The target is a bacterial ABM domain-containing protein.

Target sequence: MITVLASITVKDGSMEEFLRIFKENVSAVLAEEGCIEYYPAIDTRTDLPPQIYQENTVTIIEKWQSLAALKAHLATAHMLAYKEATASMLETLSLKILENA

Starting nanobody, numbered sequentially along the chain: QVQLVETGGGLVQPGGSLRLSCTASGFTFSDAAMRWVRQAPGKGLEWLSGISDDGDYTTYADSVKGRFTISRDNAKNTLYLQMNSLQPDDTAVYFCAALRLEWDSSTLHARSKEYWGQGTQVTVSS

Folding the sequences together gives this model.
């Protein structure tokens, strides 16, 4: 099982449009072979001292049955279309691709 | 209460056809991605096919591509699997499953949620 945390920071003012496009794509991703979890999350403010809080940032929480499933996912037409549709909204992207410890 | 109920299973001869139905209640069906999965006797689960919430994206395992067709009717809250050219190796319990993004108003964030039916038996035997 592969866990992915994708951290996406969008340009100021783009969050609503980014999430609309992202959410339109979610059902196609959830229909893919090997997709276990796939959903967006945003930071929430707390008073816990170790918290890092990032404005304009979406964390995508993903679980895939295998690395092969993750690679197939990234090559789908709907993922390529989503990347093209959102490219102008992005400031940064980082991926953590994780396995159980 | 969420329910997924599979029907349409039964005994069929090799080369025959069946259409499975999965009727949903207790959630907004049109918001869910749907899947068909089977379990042959003494085997693990085998993913067969998936369909997006609007039906525009479909995908199939190689083992069933060209023989099985997934479809949905959101007005009837029903998922279908048309199975043609059935072979003895297709004998299994067939499950539908739903996977949908749900909004949790108490925490103000979305989560993926998975639901399963109880399954319907398909037996291919001469």
């Amino acid at each position: 099982m592969i866990t992915v945390l994708a951290s996406i920071t969008v340009k100021d003012g783009s969050m609503e449009e980014f999430l609309r496009i992202f959410k339109e794509n979610v059902s196609a991703v959830l229909a893919e072979e090997g997709c276990i979890e796939y959903y967006p999350a945003i930071d929430t403010r707390t008073d816990l001292p170790p918290q890092i809080y990032q404005e304009n940032t979406v964390t995508i929480i993903e679980k895939w049955q295998s690395l092969a499933a993750l690679k197939a996912h990234l090559a789908t037409a709907h993922m390529l279309a989503y990347k093209e549709a959102t490219a102008s909204m992005l400031e940064t992207l980082s991926l953590k691709i994780l396995e159980n410890a | 209460q969420v329910q997924l109920v599979e029907t349409g299973g039964g005994l069929v001869q090799p080369g025959g056809s069946l259409r499975l139905s999965c009727t949903a209640s207790g959630f907004t069906f049109s918001d869910a991605a749907m899947r068909w999965v089977r379990q042959a006797p003494g085997k693990g689960l085998e993913w067969l096919s998936g369909i997006s919430d609007d039906g525009d994206y479909t995908t199939y395992a190689d083992s069933v591509k060209g023989r099985f067709t997934i479809s949905r009717d959101n007005a009837k809250n029903t998922l279908y699997l048309q199975m043609n050219s059935l072979q003895p190796d297709d004998t299994a319990v067939y499950f539908c499953a739903a996977l949908r993004l749900e909004w949790d108003s108490s925490t103000l964030h979305a989560r993926s949620k998975e639901y399963w039916g109880q399954g319907t038996q398909v037996t291919v035997s001469s």

Nothing here has been assayed: all structures and all effects on binding are a model's predictions.

The first step mutates R to E at position 100, in the binder's CDR3, and is predicted to be damaging. R100 only grazes target L30, and with E100 the binder cannot be placed reliably. So marginal a contact does not explain the result, although the charge reversal may disturb the loop. The starting design remains the template, the best design so far, on which each new mutation is made.

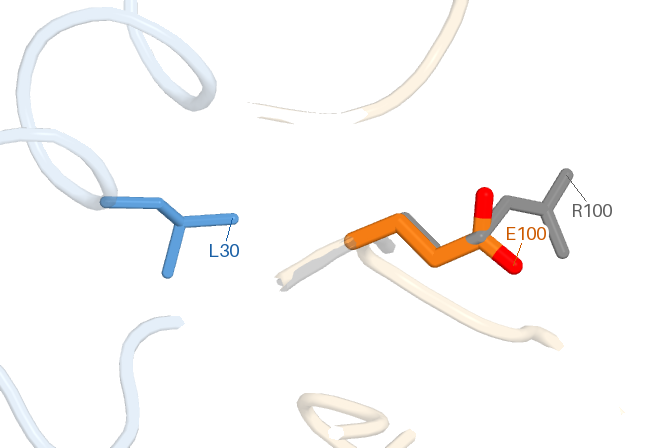
R to E at position 100 beside target L30, with the old side chain in gray, the new one in orange and target residues in blue. Here and below, any dashes link polar atoms that lie close in one sampled model; only those that persist from model to model count as bonds in the text.

Mutating L to K at position 99, also in CDR3, is predicted to be advantageous. Like the leucine, K99 lies against target L30, but it adds hydrogen bonds to the backbone of target C35 and I36. Lysine probably suits this site because its aliphatic stem preserves the packing while its amine reaches backbone carbonyls. Binder R111 loses its contact with target Y39. K99 enters the template.

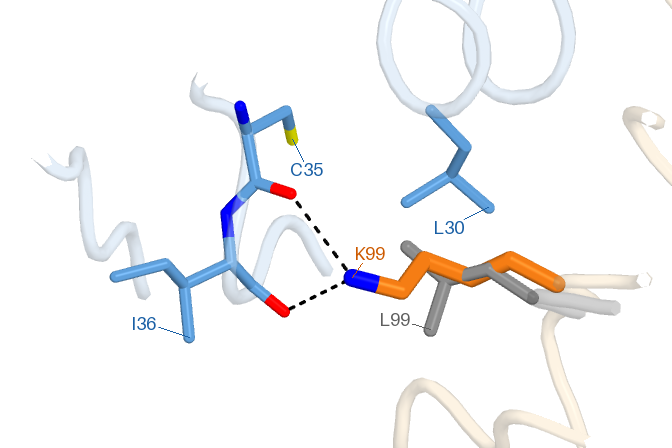
L to K at position 99, with target L30, C35 and I36.

In CDR2, D to Y at position 53 is predicted to be severely damaging. Y53 retains the backbone hydrogen bond and the packing with target S27, but lacks the additional hydrogen bond that aspartate makes here. That modest difference hardly accounts for so large an effect, and the ring may simply be too bulky beside the target helix. The template keeps D53.

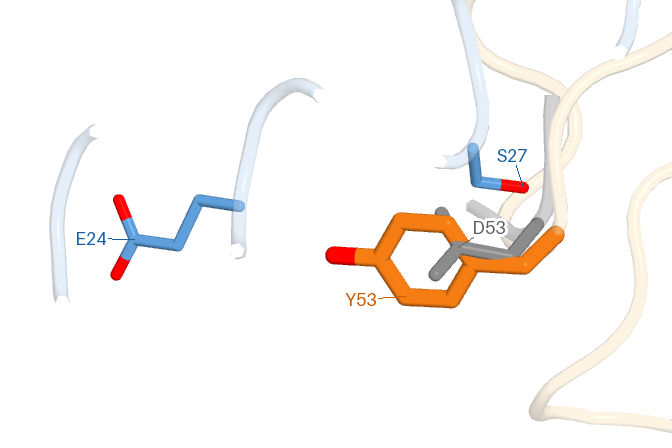
D to Y at position 53, near target E24 and S27.

The next step, S to L at position 112 in CDR3, is predicted to be advantageous. Serine's hydrogen bond to the backbone of target Y38 gives way to leucine packing against target L30 and E37. Binder W103 also gains contacts with target L19, K23 and P40, so the benefit may come both from local nonpolar burial and from a better seated loop. L112 is carried forward.

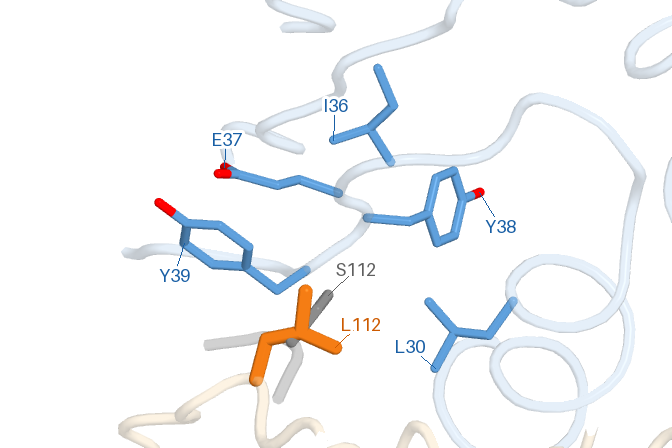
S to L at position 112, with target L30, I36, E37, Y38 and Y39.

For W to S at position 103 in CDR3, the predicted effect is damaging. The indole spans target L19, K23 and P40, whereas serine finds no lasting partner, and binder A110 also comes away from target P40. A large side chain appears necessary to bridge this helix and loop of the target. W103 stays.

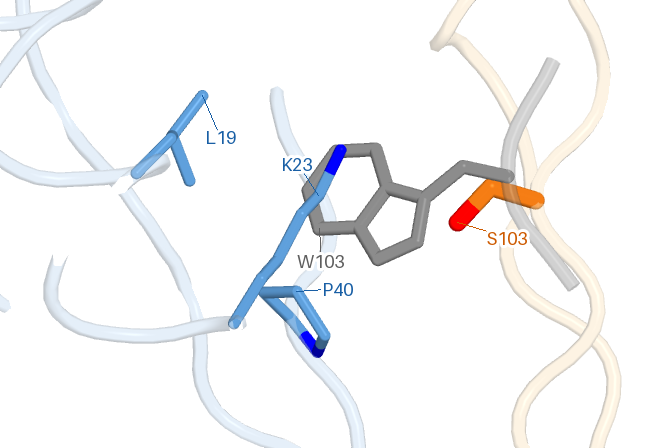
W to S at position 103, facing target L19, K23 and P40.

Further along CDR3, L to G at position 108 is predicted to be tolerated. Glycine gives up leucine's contact with target I42, and binder W103 no longer rests on target L19. Since the design fares about the same, both contacts seem dispensable. The template is unchanged.

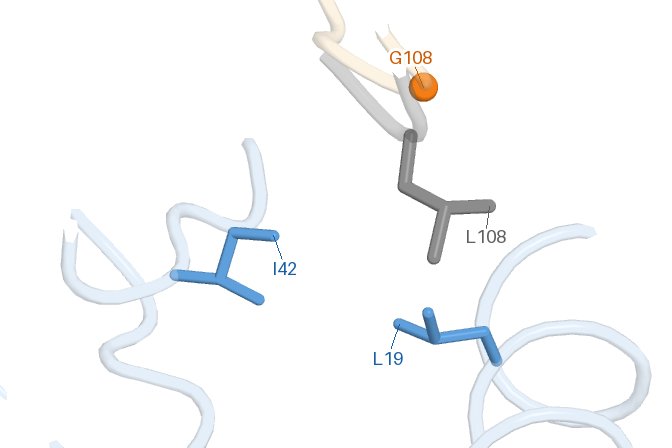
L to G at position 108, with target L19 and I42.

The adjacent mutation, T to G at position 107, is predicted to be advantageous. T107 has no consistent contact with the target, G107 merely brushes target L19, and binder W103 loses its packing against that same leucine. These contacts do not explain the gain; glycine may allow CDR3 a less strained backbone conformation. G107 joins K99 and L112 in the template.

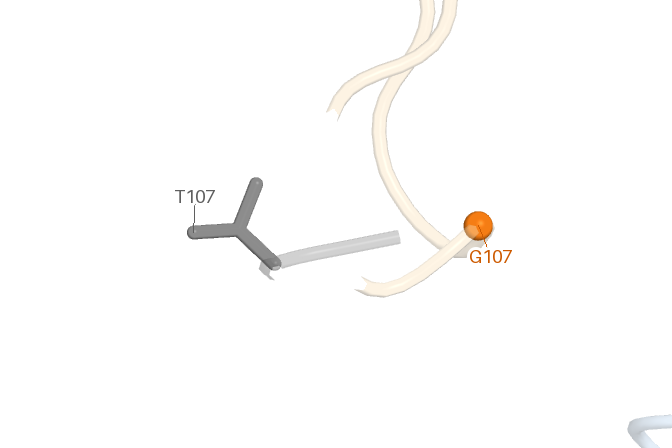
T to G at position 107, with the old binder superimposed on the new pose.

On this template, L to V at position 108 is predicted to be tolerated. Leucine now only skims target L19 and I42, while valine packs against both, and the backbone of binder G107 gains a hydrogen bond to target K23. The added contacts bring no clear benefit, which again suggests a peripheral position. L108 is retained.

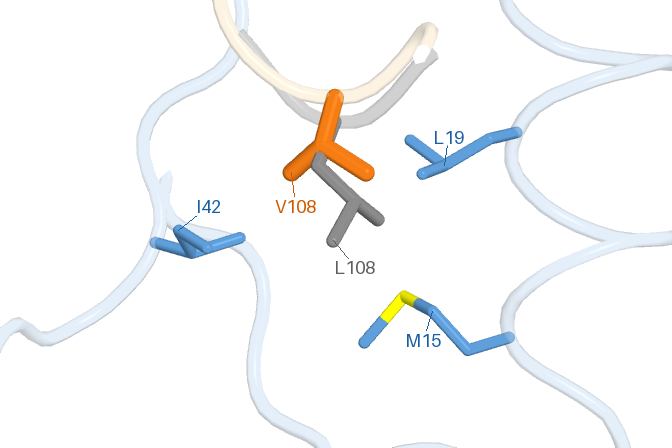
L to V at position 108, among target M15, L19 and I42.

A step from K to F at position 99 is predicted to be damaging. Phenylalanine still covers target L30 but cannot donate hydrogen bonds to the backbone of target C35 and I36. Binder R35 picks up bonds to the backbone of target L30 and C35, while binder W103 loses target F22. With both leucine and phenylalanine behind lysine, the polar tip is the likely advantage, and K99 remains.

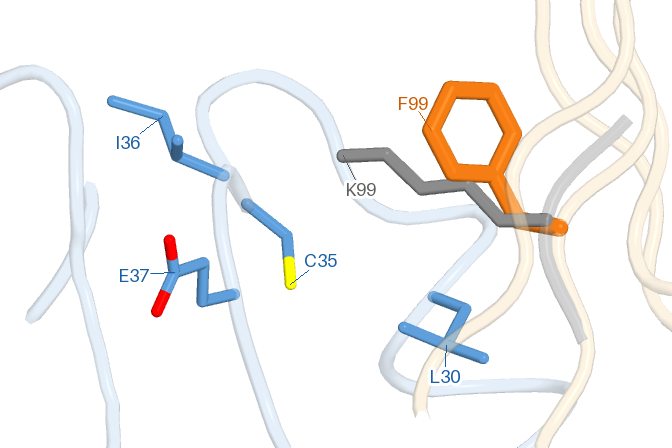
K to F at position 99, with target L30, C35, I36 and E37.

The mutation L to R at position 108 is predicted to be tolerated. Arginine keeps a glancing contact with target I42 and loses the one with target L19. Glycine, valine and arginine all perform much like leucine, as might be expected of a largely solvent-exposed side chain. The mutation is not adopted.

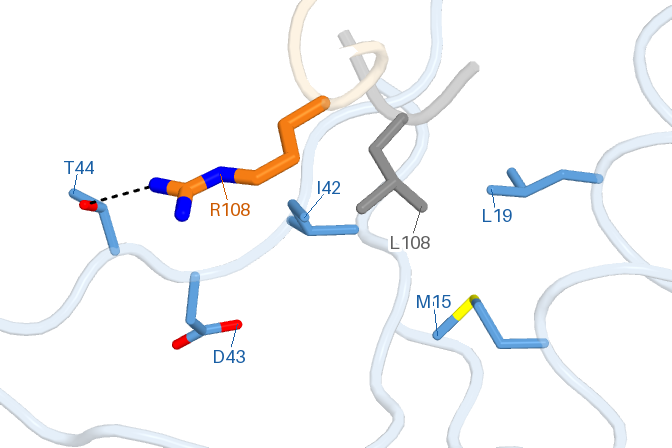
L to R at position 108, with target M15, L19, I42, D43 and T44.

Back in CDR2, Y to F at position 57 is predicted to be tolerated. Both rings lie against target A28, A31, E32 and H78, so the tyrosine hydroxyl appears to contribute little. The template keeps Y57.

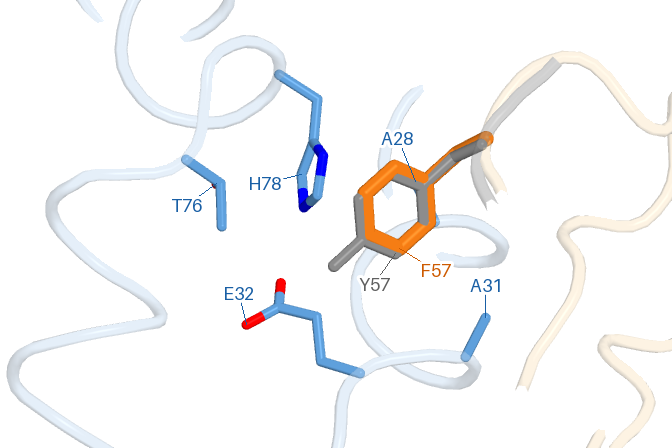
Y to F at position 57, with target A28, A31, E32, T76 and H78.

With D to S at position 53, the change is predicted to be tolerated. The backbone hydrogen bond to target S27 persists, and serine trades aspartate's packing on that residue for another hydrogen bond. Set against the tyrosine variant, this suggests that compact size matters more than negative charge. D53 stays in place.

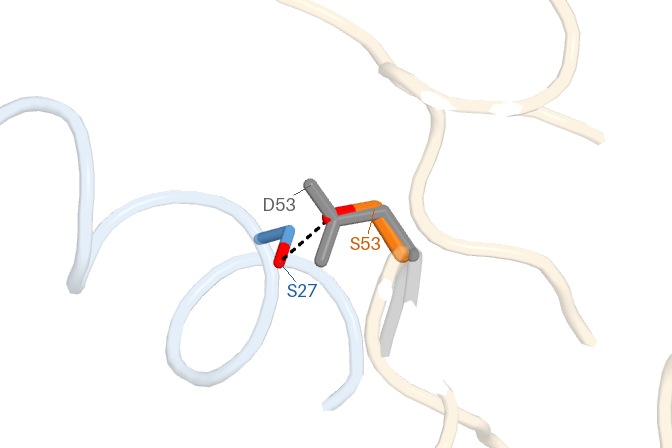
D to S at position 53, beside target S27.

Mutating L to W at position 101 in CDR3 is predicted to be strongly damaging. L101 sits against V26 in a target helix and Y39 in a target strand, while the tryptophan variant yields no dependable binding geometry. The space between these elements probably accommodates leucine but not an indole. L101 is kept.

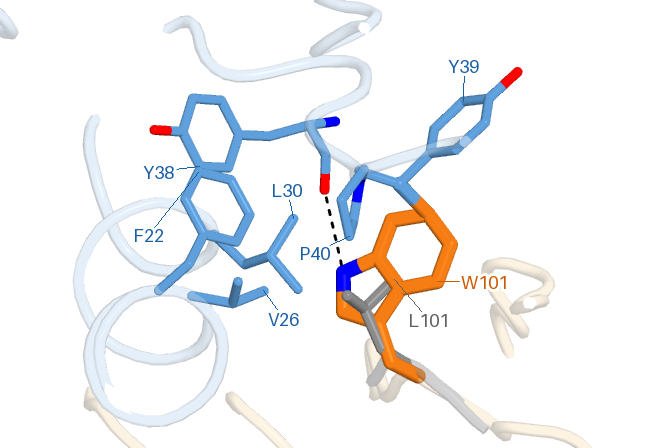
L to W at position 101, with target F22, V26, L30, Y38, Y39 and P40.

The step G to W at position 50, in CDR2, is predicted to be severely damaging. Glycine makes only faint contact with target A31, and with tryptophan the model cannot settle on a convincing complex. A large side chain here plausibly collides with the target helix and holds the surfaces apart. The template retains G50.

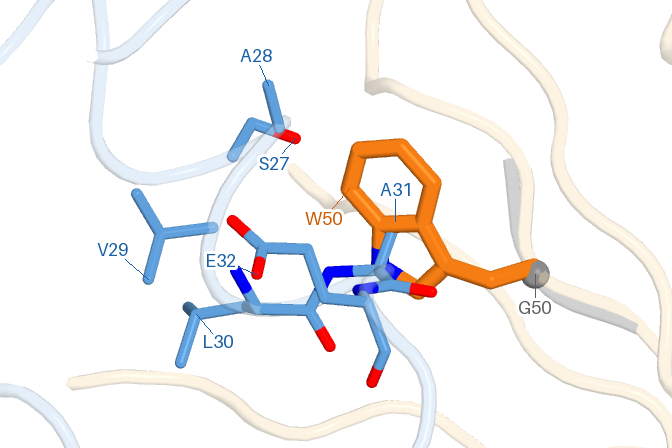
G to W at position 50, with the variant overlaid on the earlier design's pose beside target S27 through E32.

For Y to K at position 57, the predicted effect is highly damaging. Lysine still reaches target A28 and H78 but loses target A31 and E32. New contacts from binder R35 and W47 to target A31, and from W47 to target E32, do not compensate, and binder A110 loses target P40. A flexible, charged chain is probably a poor substitute for a flat ring on this alanine-rich surface. Y57 remains.

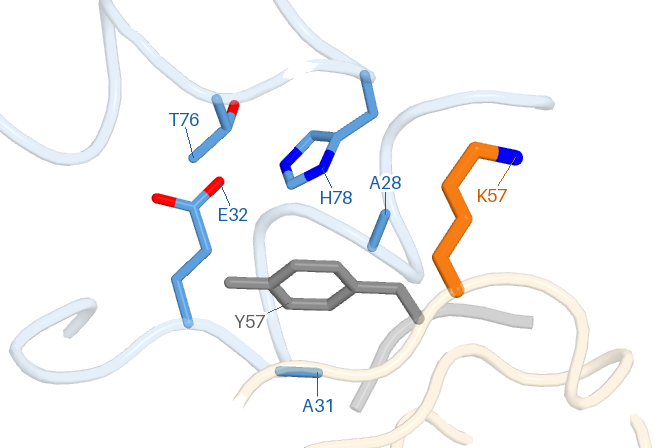
Y to K at position 57, facing target A28, A31, E32, T76 and H78.

The mutation G to S at position 50 is predicted to be tolerated. Serine rests against target A31, and binder T59 gains a hydrogen bond to that residue's backbone. In exchange, binder A33 loses target A31, and binder K99 loses its bond to target C35. The site seems to have room for a small side chain, but there is no net gain and G50 stays.

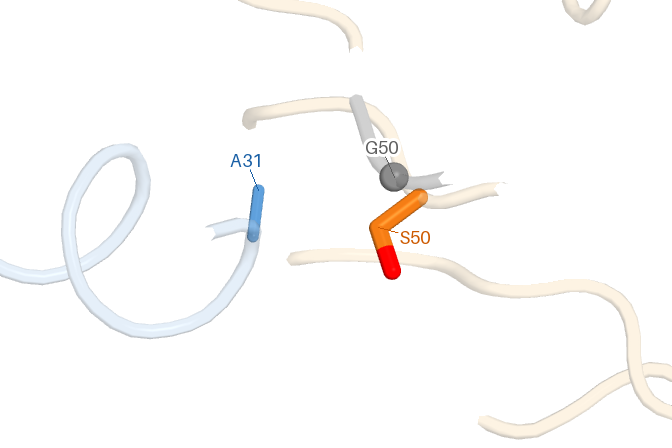
G to S at position 50, next to target A31.

Changing Y to V at position 57 is predicted to be damaging. Valine touches only target A28, leaving target A31, E32 and H78 without the ring. Hydrogen bonds appear from binder T59 to the backbone of target A31 and from the backbone of binder G107 to target K23, without making up the loss. Valine costs less than lysine despite its shorter reach, hinting that lysine's charge carries its own penalty. The template is unchanged.

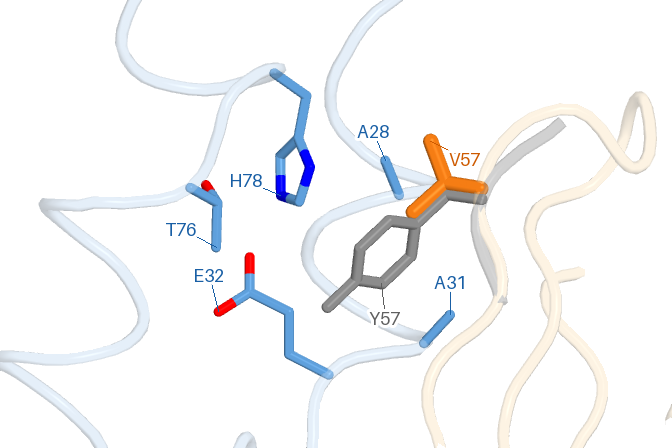
Y to V at position 57, with target A28, A31, E32, T76 and H78.

The best design overall combines L to K at position 99, T to G at position 107 and S to L at position 112. It is predicted to be far better than the starting nanobody, and its interface is modelled with confidence.

Final sequence: QVQLVETGGGLVQPGGSLRLSCTASGFTFSDAAMRWVRQAPGKGLEWLSGISDDGDYTTYADSVKGRFTISRDNAKNTLYLQMNSLQPDDTAVYFCAAKRLEWDSSGLHARLKEYWGQGTQVTVSS

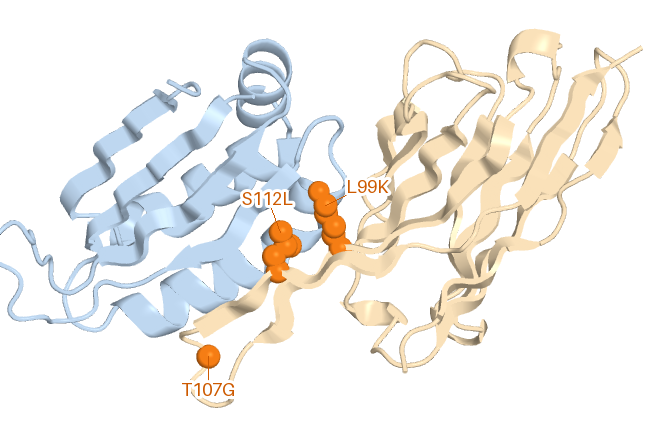
The whole final complex, with the target in pale blue, the binder in pale orange and the side chains that differ from the start as orange spheres.

The predictions favor a binder that covers the target helix from F22 to A31 and extends over the neighboring stretch from C35 to P40. In CDR3, they favor lysine at position 99, which both packs against target L30 and bonds to the target backbone, along with leucine at 101 against target V26 and Y39, tryptophan at 103 across target F22, K23 and P40, and leucine at 112 against target L30 and E37. Glycine is preferred to threonine at 107 and arginine to glutamate at 100, possibly for the sake of loop shape, while position 108 accepts varied chemistry.

In CDR2, the predictions favor an aromatic ring, tyrosine or phenylalanine, at position 57 over target A28, A31, E32 and H78, a compact polar residue at 53 beside target S27, and glycine or serine at 50. They disfavor bulky aromatics at binder positions 50, 53 and 101, a purely hydrophobic side chain at 99, and loss of the rings at 57 and 103.